# Nanobody swaps against a cold shock domain protein

The target was a cold shock domain-containing protein from Gammaproteobacteria.

Target sequence: MSERHLGTVKWFNERKGYGFIAQENGDDVFVHYREIRGEGFKTLTEGQRVEFSLTTRDKGPAAEDVAPAD

Starting nanobody, numbered sequentially: DVQLVESGGGLVNPGGSLRLSCAASGRITSTTLIGWFRQAPGKEREFVVAILWDGETLDAVSLEGRFTISRDNAKNTVYLQINSLRPEDTAVYYCASWDIRSDGRDSDDDEDYYWGQGTLVTVSS

The two are predicted to dock like this:
């Protein structure tokens, strides 16, 4: 059972397929395009509100199952 | 500092395969990416694929999975397997090293990256 977190996309590099999500309280969270929910264009836009599951890796917090959170 | 030495480039026929190597040495941390870029004549350098030190791969969205990266931890060596080679894959392939940072970096600024000297891959009919 994964707790869902809310954040705002800080930046996302479409060519490299990764970026960061800013949390209101907490460290910035790494996101890879493969974790973006959906098919086709898997990208995020600066300022986009998202929800995600949080995990911790050697490189710091990372997001899983990232979806829009309007 | 990180030092990177590429090898394995050469002339191959269309449809063939090639394996490139990147031997890395120096200061490598848990936030260090090692990856591959390529630059075809007259084009800008483009990202191909990278691997995090924990083994997770980051591949370019546009390359359709023909490029596979792997790592030999014992040798600090990263490999790029290129399959189903096409003439448009002709390029100098560069190994690069950089750290993941949340501060808005999305460019291949030379001051933020360590680069190898490059290895030429030529695909001809």

All structures and binding outcomes were computational predictions rather than measurements.

## 1. D54N + R101I

Binder Asp54 lay near target Arg57, Asp58 and Lys59, while binder Arg101 grazed target Trp11 and Phe20. The variant ranked worse than the start, which remained the working design. It could not be placed reliably, so contacts offered no explanation.

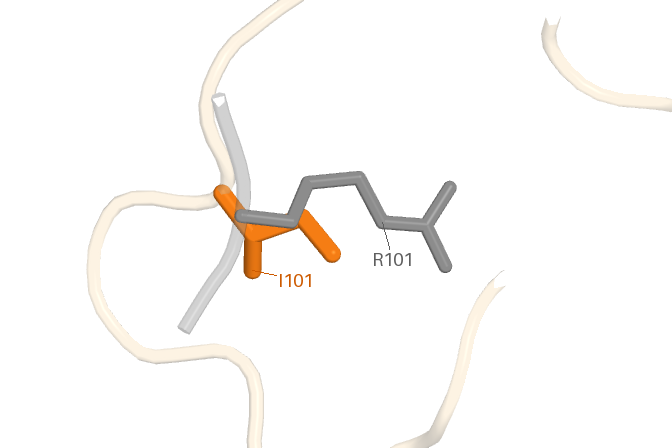
R101I is overlaid on the earlier pose, old side chain gray and new orange, with no target residue (blue elsewhere) close enough to draw. The close-ups each come from a single predicted structure, whose polar contacts are dashed; the text goes by what most predictions agree on, which may be fewer bonds.

## 2. L33Y + S102G + D106N

Binder Leu33 grazed target Tyr18, Ser102 hydrogen-bonded to target Lys10, Trp11 and Asp28, and Asp106 contacted target Asn13. These swaps underperformed the working design in silico. The pose was uncertain, leaving the cause unresolved.

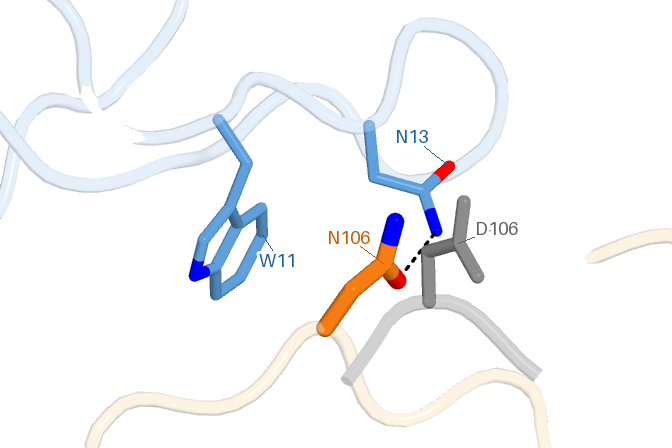
D106N is shown with target Trp11 and Asn13.

## 3. T57Q

Binder Thr57, in CDR2, lightly touched target His32 and Arg34. The ranking was essentially unchanged, and threonine was kept. Glutamine only brushed His32, apparently gaining nothing from its length.

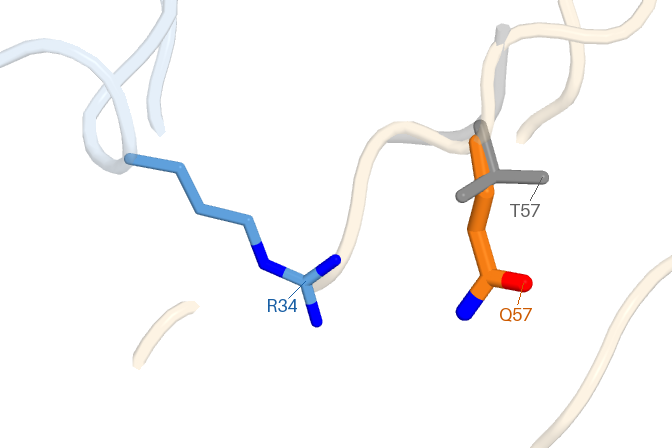
T57Q is shown with target Arg34.

## 4. R101I + G104N + S107V

In the binder's CDR3, Arg101 grazed target Trp11 and Phe20, Gly104 lay near target Trp11, and Ser107 near target Lys16. The variant was predicted to bind worse. No dependable pose emerged to show why.

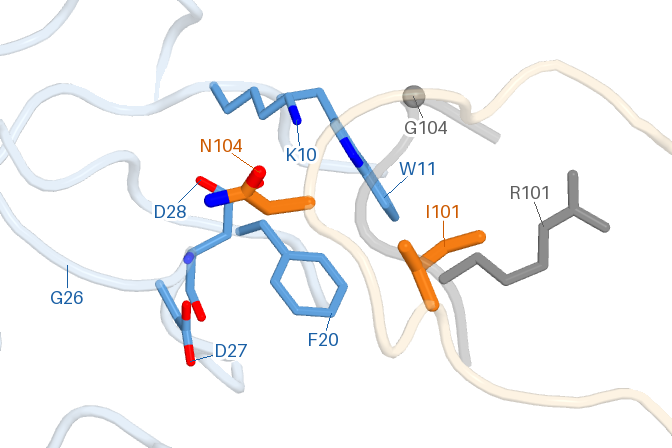
G104N and R101I are overlaid on the earlier pose near target Lys10, Trp11, Phe20 and Asp28.

## 5. T57R + D59Q + R105F

Binder Asp59 hydrogen-bonded to target Tyr33 and formed a salt bridge with target Arg34; binder Thr57 and Arg105 made only marginal contacts. The combination ranked worse. Removing an acid and adding arginine near Arg34 may have been unfavorable, but the pose was too uncertain to tell.

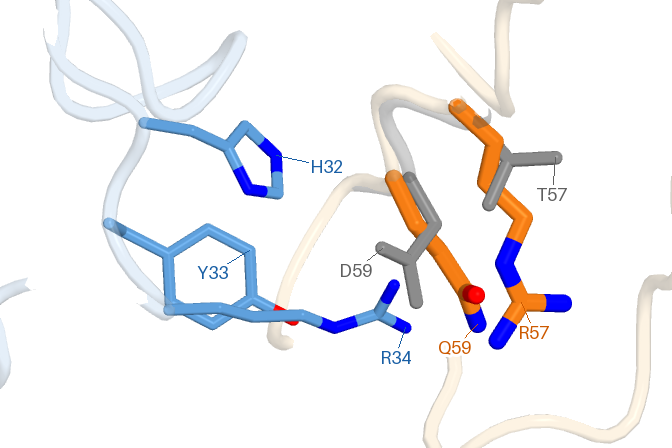
D59Q and T57R are overlaid on the earlier pose beside target His32, Tyr33 and Arg34.

## 6. T31Y + L33A

In CDR1, binder Thr31 rested against target Lys59, and Leu33 grazed target Tyr18. The pair ranked far better and became the working design.

Tyr31 still lay against Lys59, whereas Ala33 had no lasting contact. Binder Leu52, Ile100 and Asp103 gained packing with target Phe30, Tyr18 and Trp11, respectively, although binder Asp59 lost its bonds to target Tyr33 and Arg34. Tyrosine may have covered the lysine's hydrocarbon stem better, and alanine may have let the loops settle onto the aromatic surface. Neither swap was tested alone.

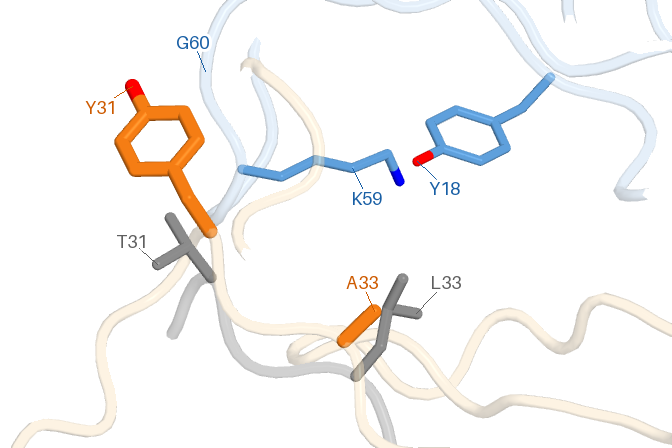
T31Y and L33A are shown with target Tyr18, Lys59 and Gly60.

## 7. R105P

Binder Arg105 now formed a salt bridge with target Glu46. Proline ranked about level with it and was not adopted in this trial. Pro105 sat against target Trp11 and made a backbone hydrogen bond to target Asn13, plausibly offsetting the lost bridge.

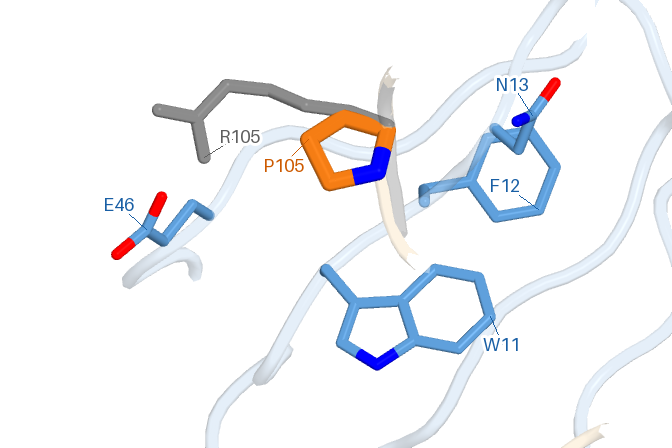
R105P is shown with target Trp11, Phe12, Asn13 and Glu46.

## 8. G104L + R105K + Y113V

In CDR3, binder Gly104 bonded through its backbone to target Asn13, Arg105 paired with target Glu46, and Tyr113 hydrogen-bonded to target Lys16. The variant was predicted to bind far more weakly.

Those bonds disappeared, as did those from binder Asp103 to target Lys16 and Tyr18. Replacing flexible glycine may have distorted the loop, and valine lacked tyrosine's reach and hydroxyl, but the effects could not be separated.

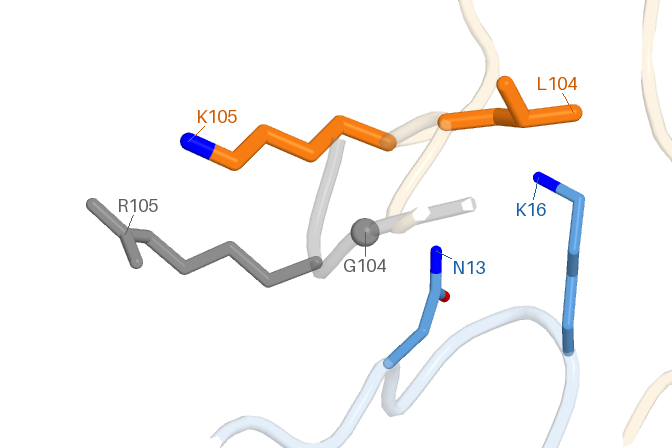
R105K and G104L are shown with target Asn13 and Lys16, the old binder overlaid on the new pose.

## 9. S107A

Binder Ser107 skimmed target Asn13, Arg15 and Lys16. Predicted binding hardly changed, so serine stayed. Alanine remained peripheral, suggesting the hydroxyl mattered little, and binder Asp59 regained its bridge to target Arg34 without evident benefit.

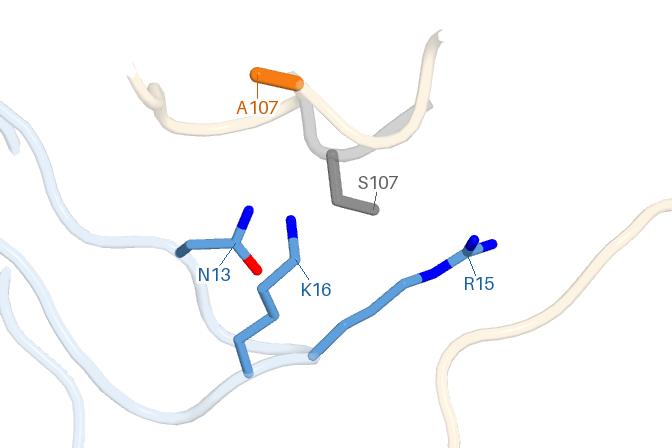
S107A is shown with target Asn13, Arg15 and Lys16.

## 10. R105N + Y113F

Binder Arg105 paired with target Glu46, and Tyr113 hydrogen-bonded to target Lys16. The variant ranked far worse and had no reliable pose. Since proline had replaced Arg105 without penalty, the missing tyrosine hydroxyl was a plausible cause, though Asn105 could also have contributed.

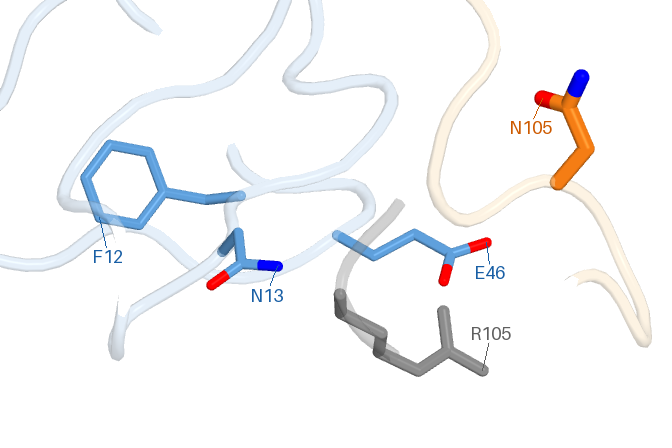
R105N is overlaid on the earlier pose beside target Phe12, Asn13 and Glu46.

## 11. W53R + S102R + R105P

Binder Trp53 grazed target Asp58, Ser102 no longer held a persistent contact, and Arg105 paired with target Glu46. Together the swaps outperformed the working design in silico and were carried forward.

Arg53 formed a salt bridge with target Asp58, Pro105 again engaged target Trp11 and Asn13, and Arg102 found no stable partner. Binder Asp54 also settled against Asp58, and binder Asp59 paired with target Arg34. With proline alone having been neutral, the new charge pairing was a likely contributor, although W53R was not isolated.

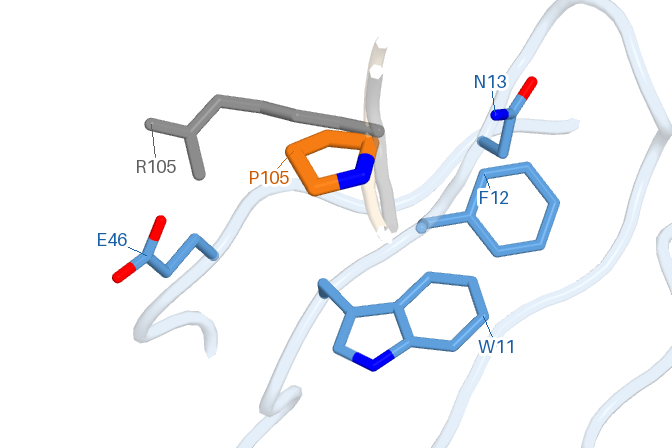
R105P is shown with target Trp11, Phe12, Asn13 and Glu46.

## 12. D59L + I100F

Binder Asp59 paired with target Arg34, while Ile100 nestled among target Tyr18, Phe20, Phe30 and Lys59. The variant was predicted to bind worse. Leu59 lost the salt bridge, and Phe100 merely kept isoleucine's partners. The missing charge or a poorer fit of the larger ring could have been responsible.

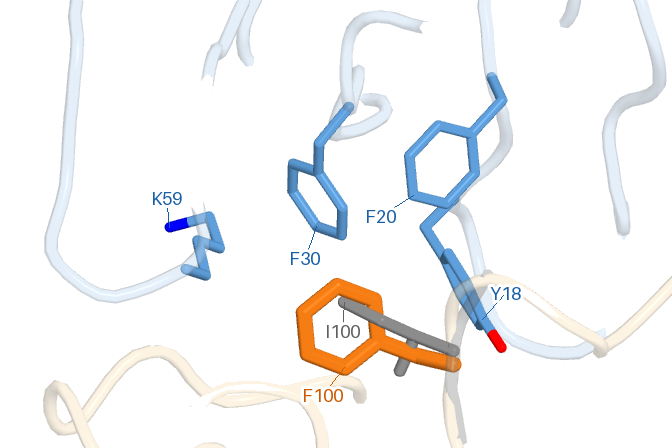
I100F is shown with target Tyr18, Phe20, Phe30 and Lys59.

## 13. Y31P + T57I + R101E

Binder Tyr31 lay against target Lys59, Thr57 made a backbone hydrogen bond to target His32, and Arg101 rested on target Phe20. This set heavily underperformed in silico.

Glu101 still reached Phe20, but Pro31 lost contact, Ile57 only brushed His32, and binder Ser30 released target Asp58. Proline, rigid and lacking a backbone hydrogen-bond donor, may have disrupted CDR1, though the other swaps could share responsibility.

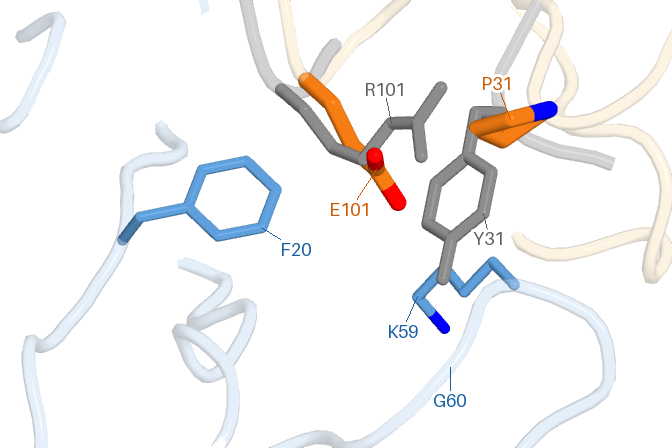
R101E and Y31P are shown with target Phe20, Lys59 and Gly60.

## 14. L52T

Binder Leu52, in CDR2, pressed against target Lys59. The variant was predicted to bind more tightly and became the working design.

Thr52 hydrogen-bonded to that lysine. Binder Glu56 gained packing with target His32 and Asp59 a backbone bond with target Lys16, while Asp108 lost a bridge to target Arg15. A small polar side chain probably suited Lys59 better than a bulky hydrocarbon.

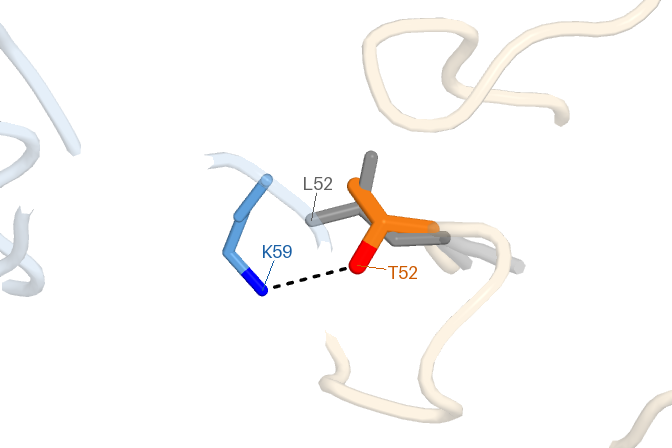
L52T is shown with target Lys59.

## 15. D59S + Y113R

Binder Asp59 engaged target Lys16, Tyr33 and Arg34, and binder Tyr113 hydrogen-bonded to and lay along Lys16. The pair ranked far worse.

Ser59 lost the Arg34 salt bridge, and Arg113 brought positive charge close to Lys16. Binder Thr52 and Arg53 also lost their polar bonds. Repulsion may have compounded the loss of attraction.

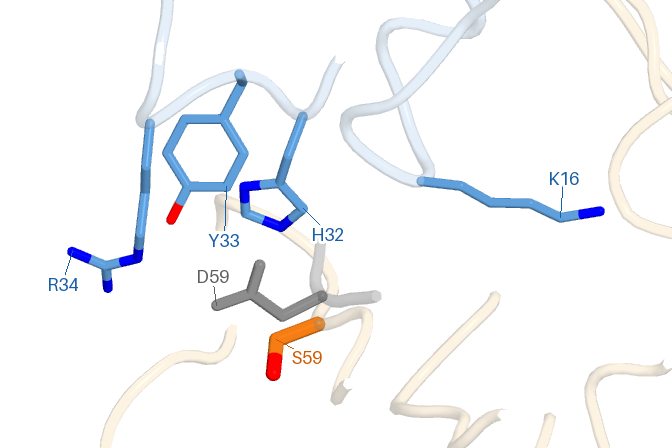
D59S is shown with target Lys16, His32, Tyr33 and Arg34.

## 16. D54L

Binder Asp54 touched target Asp58 and formed a salt bridge with target Lys59. With leucine, the design was predicted to bind far more weakly.

Leu54 still touched Asp58, but the bridge vanished, along with the bonds from binder Thr52 and Arg53 to the same target loop. The aspartate therefore appeared to support a wider polar network.

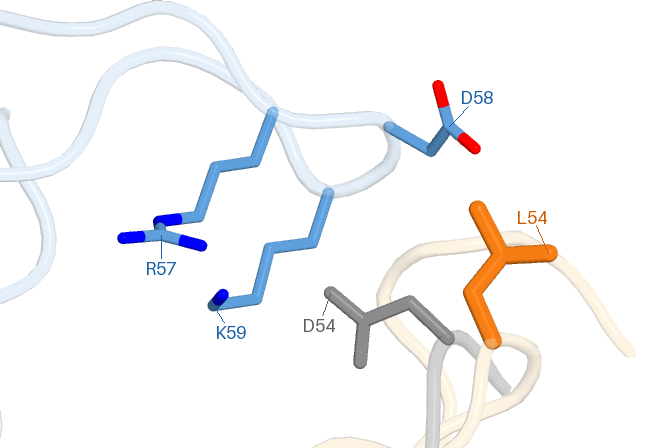
D54L is shown with target Arg57, Asp58 and Lys59.

## 17. Y31Q + T52E + D59E

Binder Tyr31 and Thr52 contacted target Lys59, while binder Asp59 engaged target Lys16, Tyr33 and Arg34. The variant ranked worse.

Gln31 bonded to the Lys59 backbone, Glu52 paired with its charge, and Glu59 kept only the Arg34 bridge. However, binder Asp54 lost its own bridge to Lys59, and Ser30 its hydrogen bond to target Asp58. The new interactions may have displaced more favorable ones.

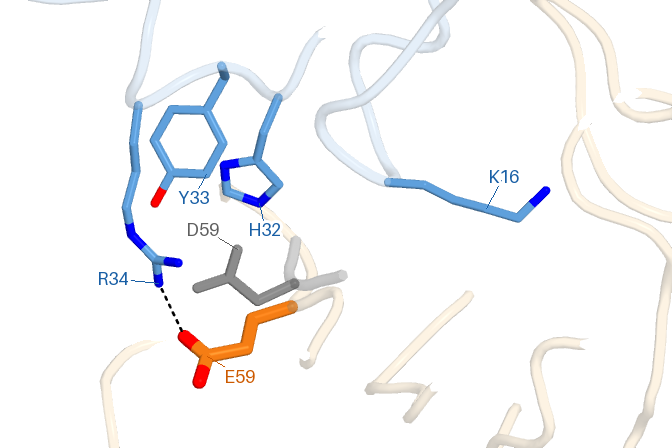
D59E is shown with target Lys16, His32, Tyr33 and Arg34.

## Final design and target preferences

The best design came from trial 14, carried T31Y + L33A + L52T + W53R + S102R + R105P, and ranked far better than the start, with a confidently predicted interface.

Final sequence: DVQLVESGGGLVNPGGSLRLSCAASGRITSYTAIGWFRQAPGKEREFVVAITRDGETLDAVSLEGRFTISRDNAKNTVYLQINSLRPEDTAVYYCASWDIRRDGPDSDDDEDYYWGQGTLVTVSS

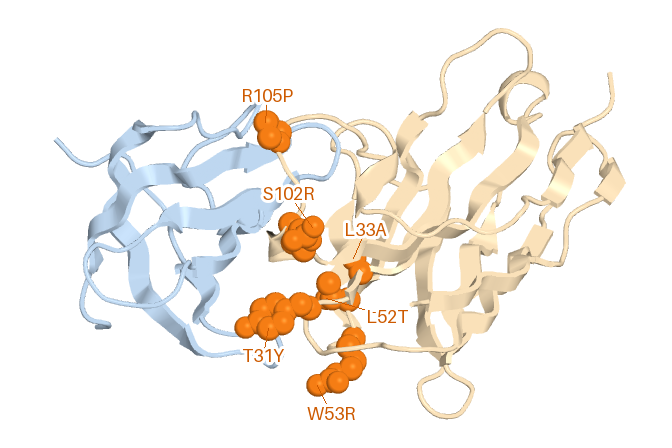
The final complex is shown with the target pale blue, the binder pale orange and changed side chains as orange spheres.

The predictions favored surrounding the target's Arg57–Lys59 loop with complementary binder residues: tyrosine at 31, a small hydrogen-bonding side chain at 52, a base at 53 and acids at 54 and 56. Single swaps directly supported Thr52 and Asp54, whereas Tyr31 improved the ranking jointly with the small Ala33.

The target's aromatic strands were covered by hydrophobic binder Leu58, Ile100 and Pro105, with Trp98 hydrogen-bonding to target Tyr18. The favored design also offered an acid at 103 and a tyrosine at 113 to target Lys16, and aspartate at 59 to target Arg34.

The predictions disfavored leucine at binder position 54 and, in combined swaps only, proline at 31, larger residues at 104, and every replacement tried for Asp59, Arg101 or Tyr113. They favored adding polar contacts that left the network around target Lys59 intact.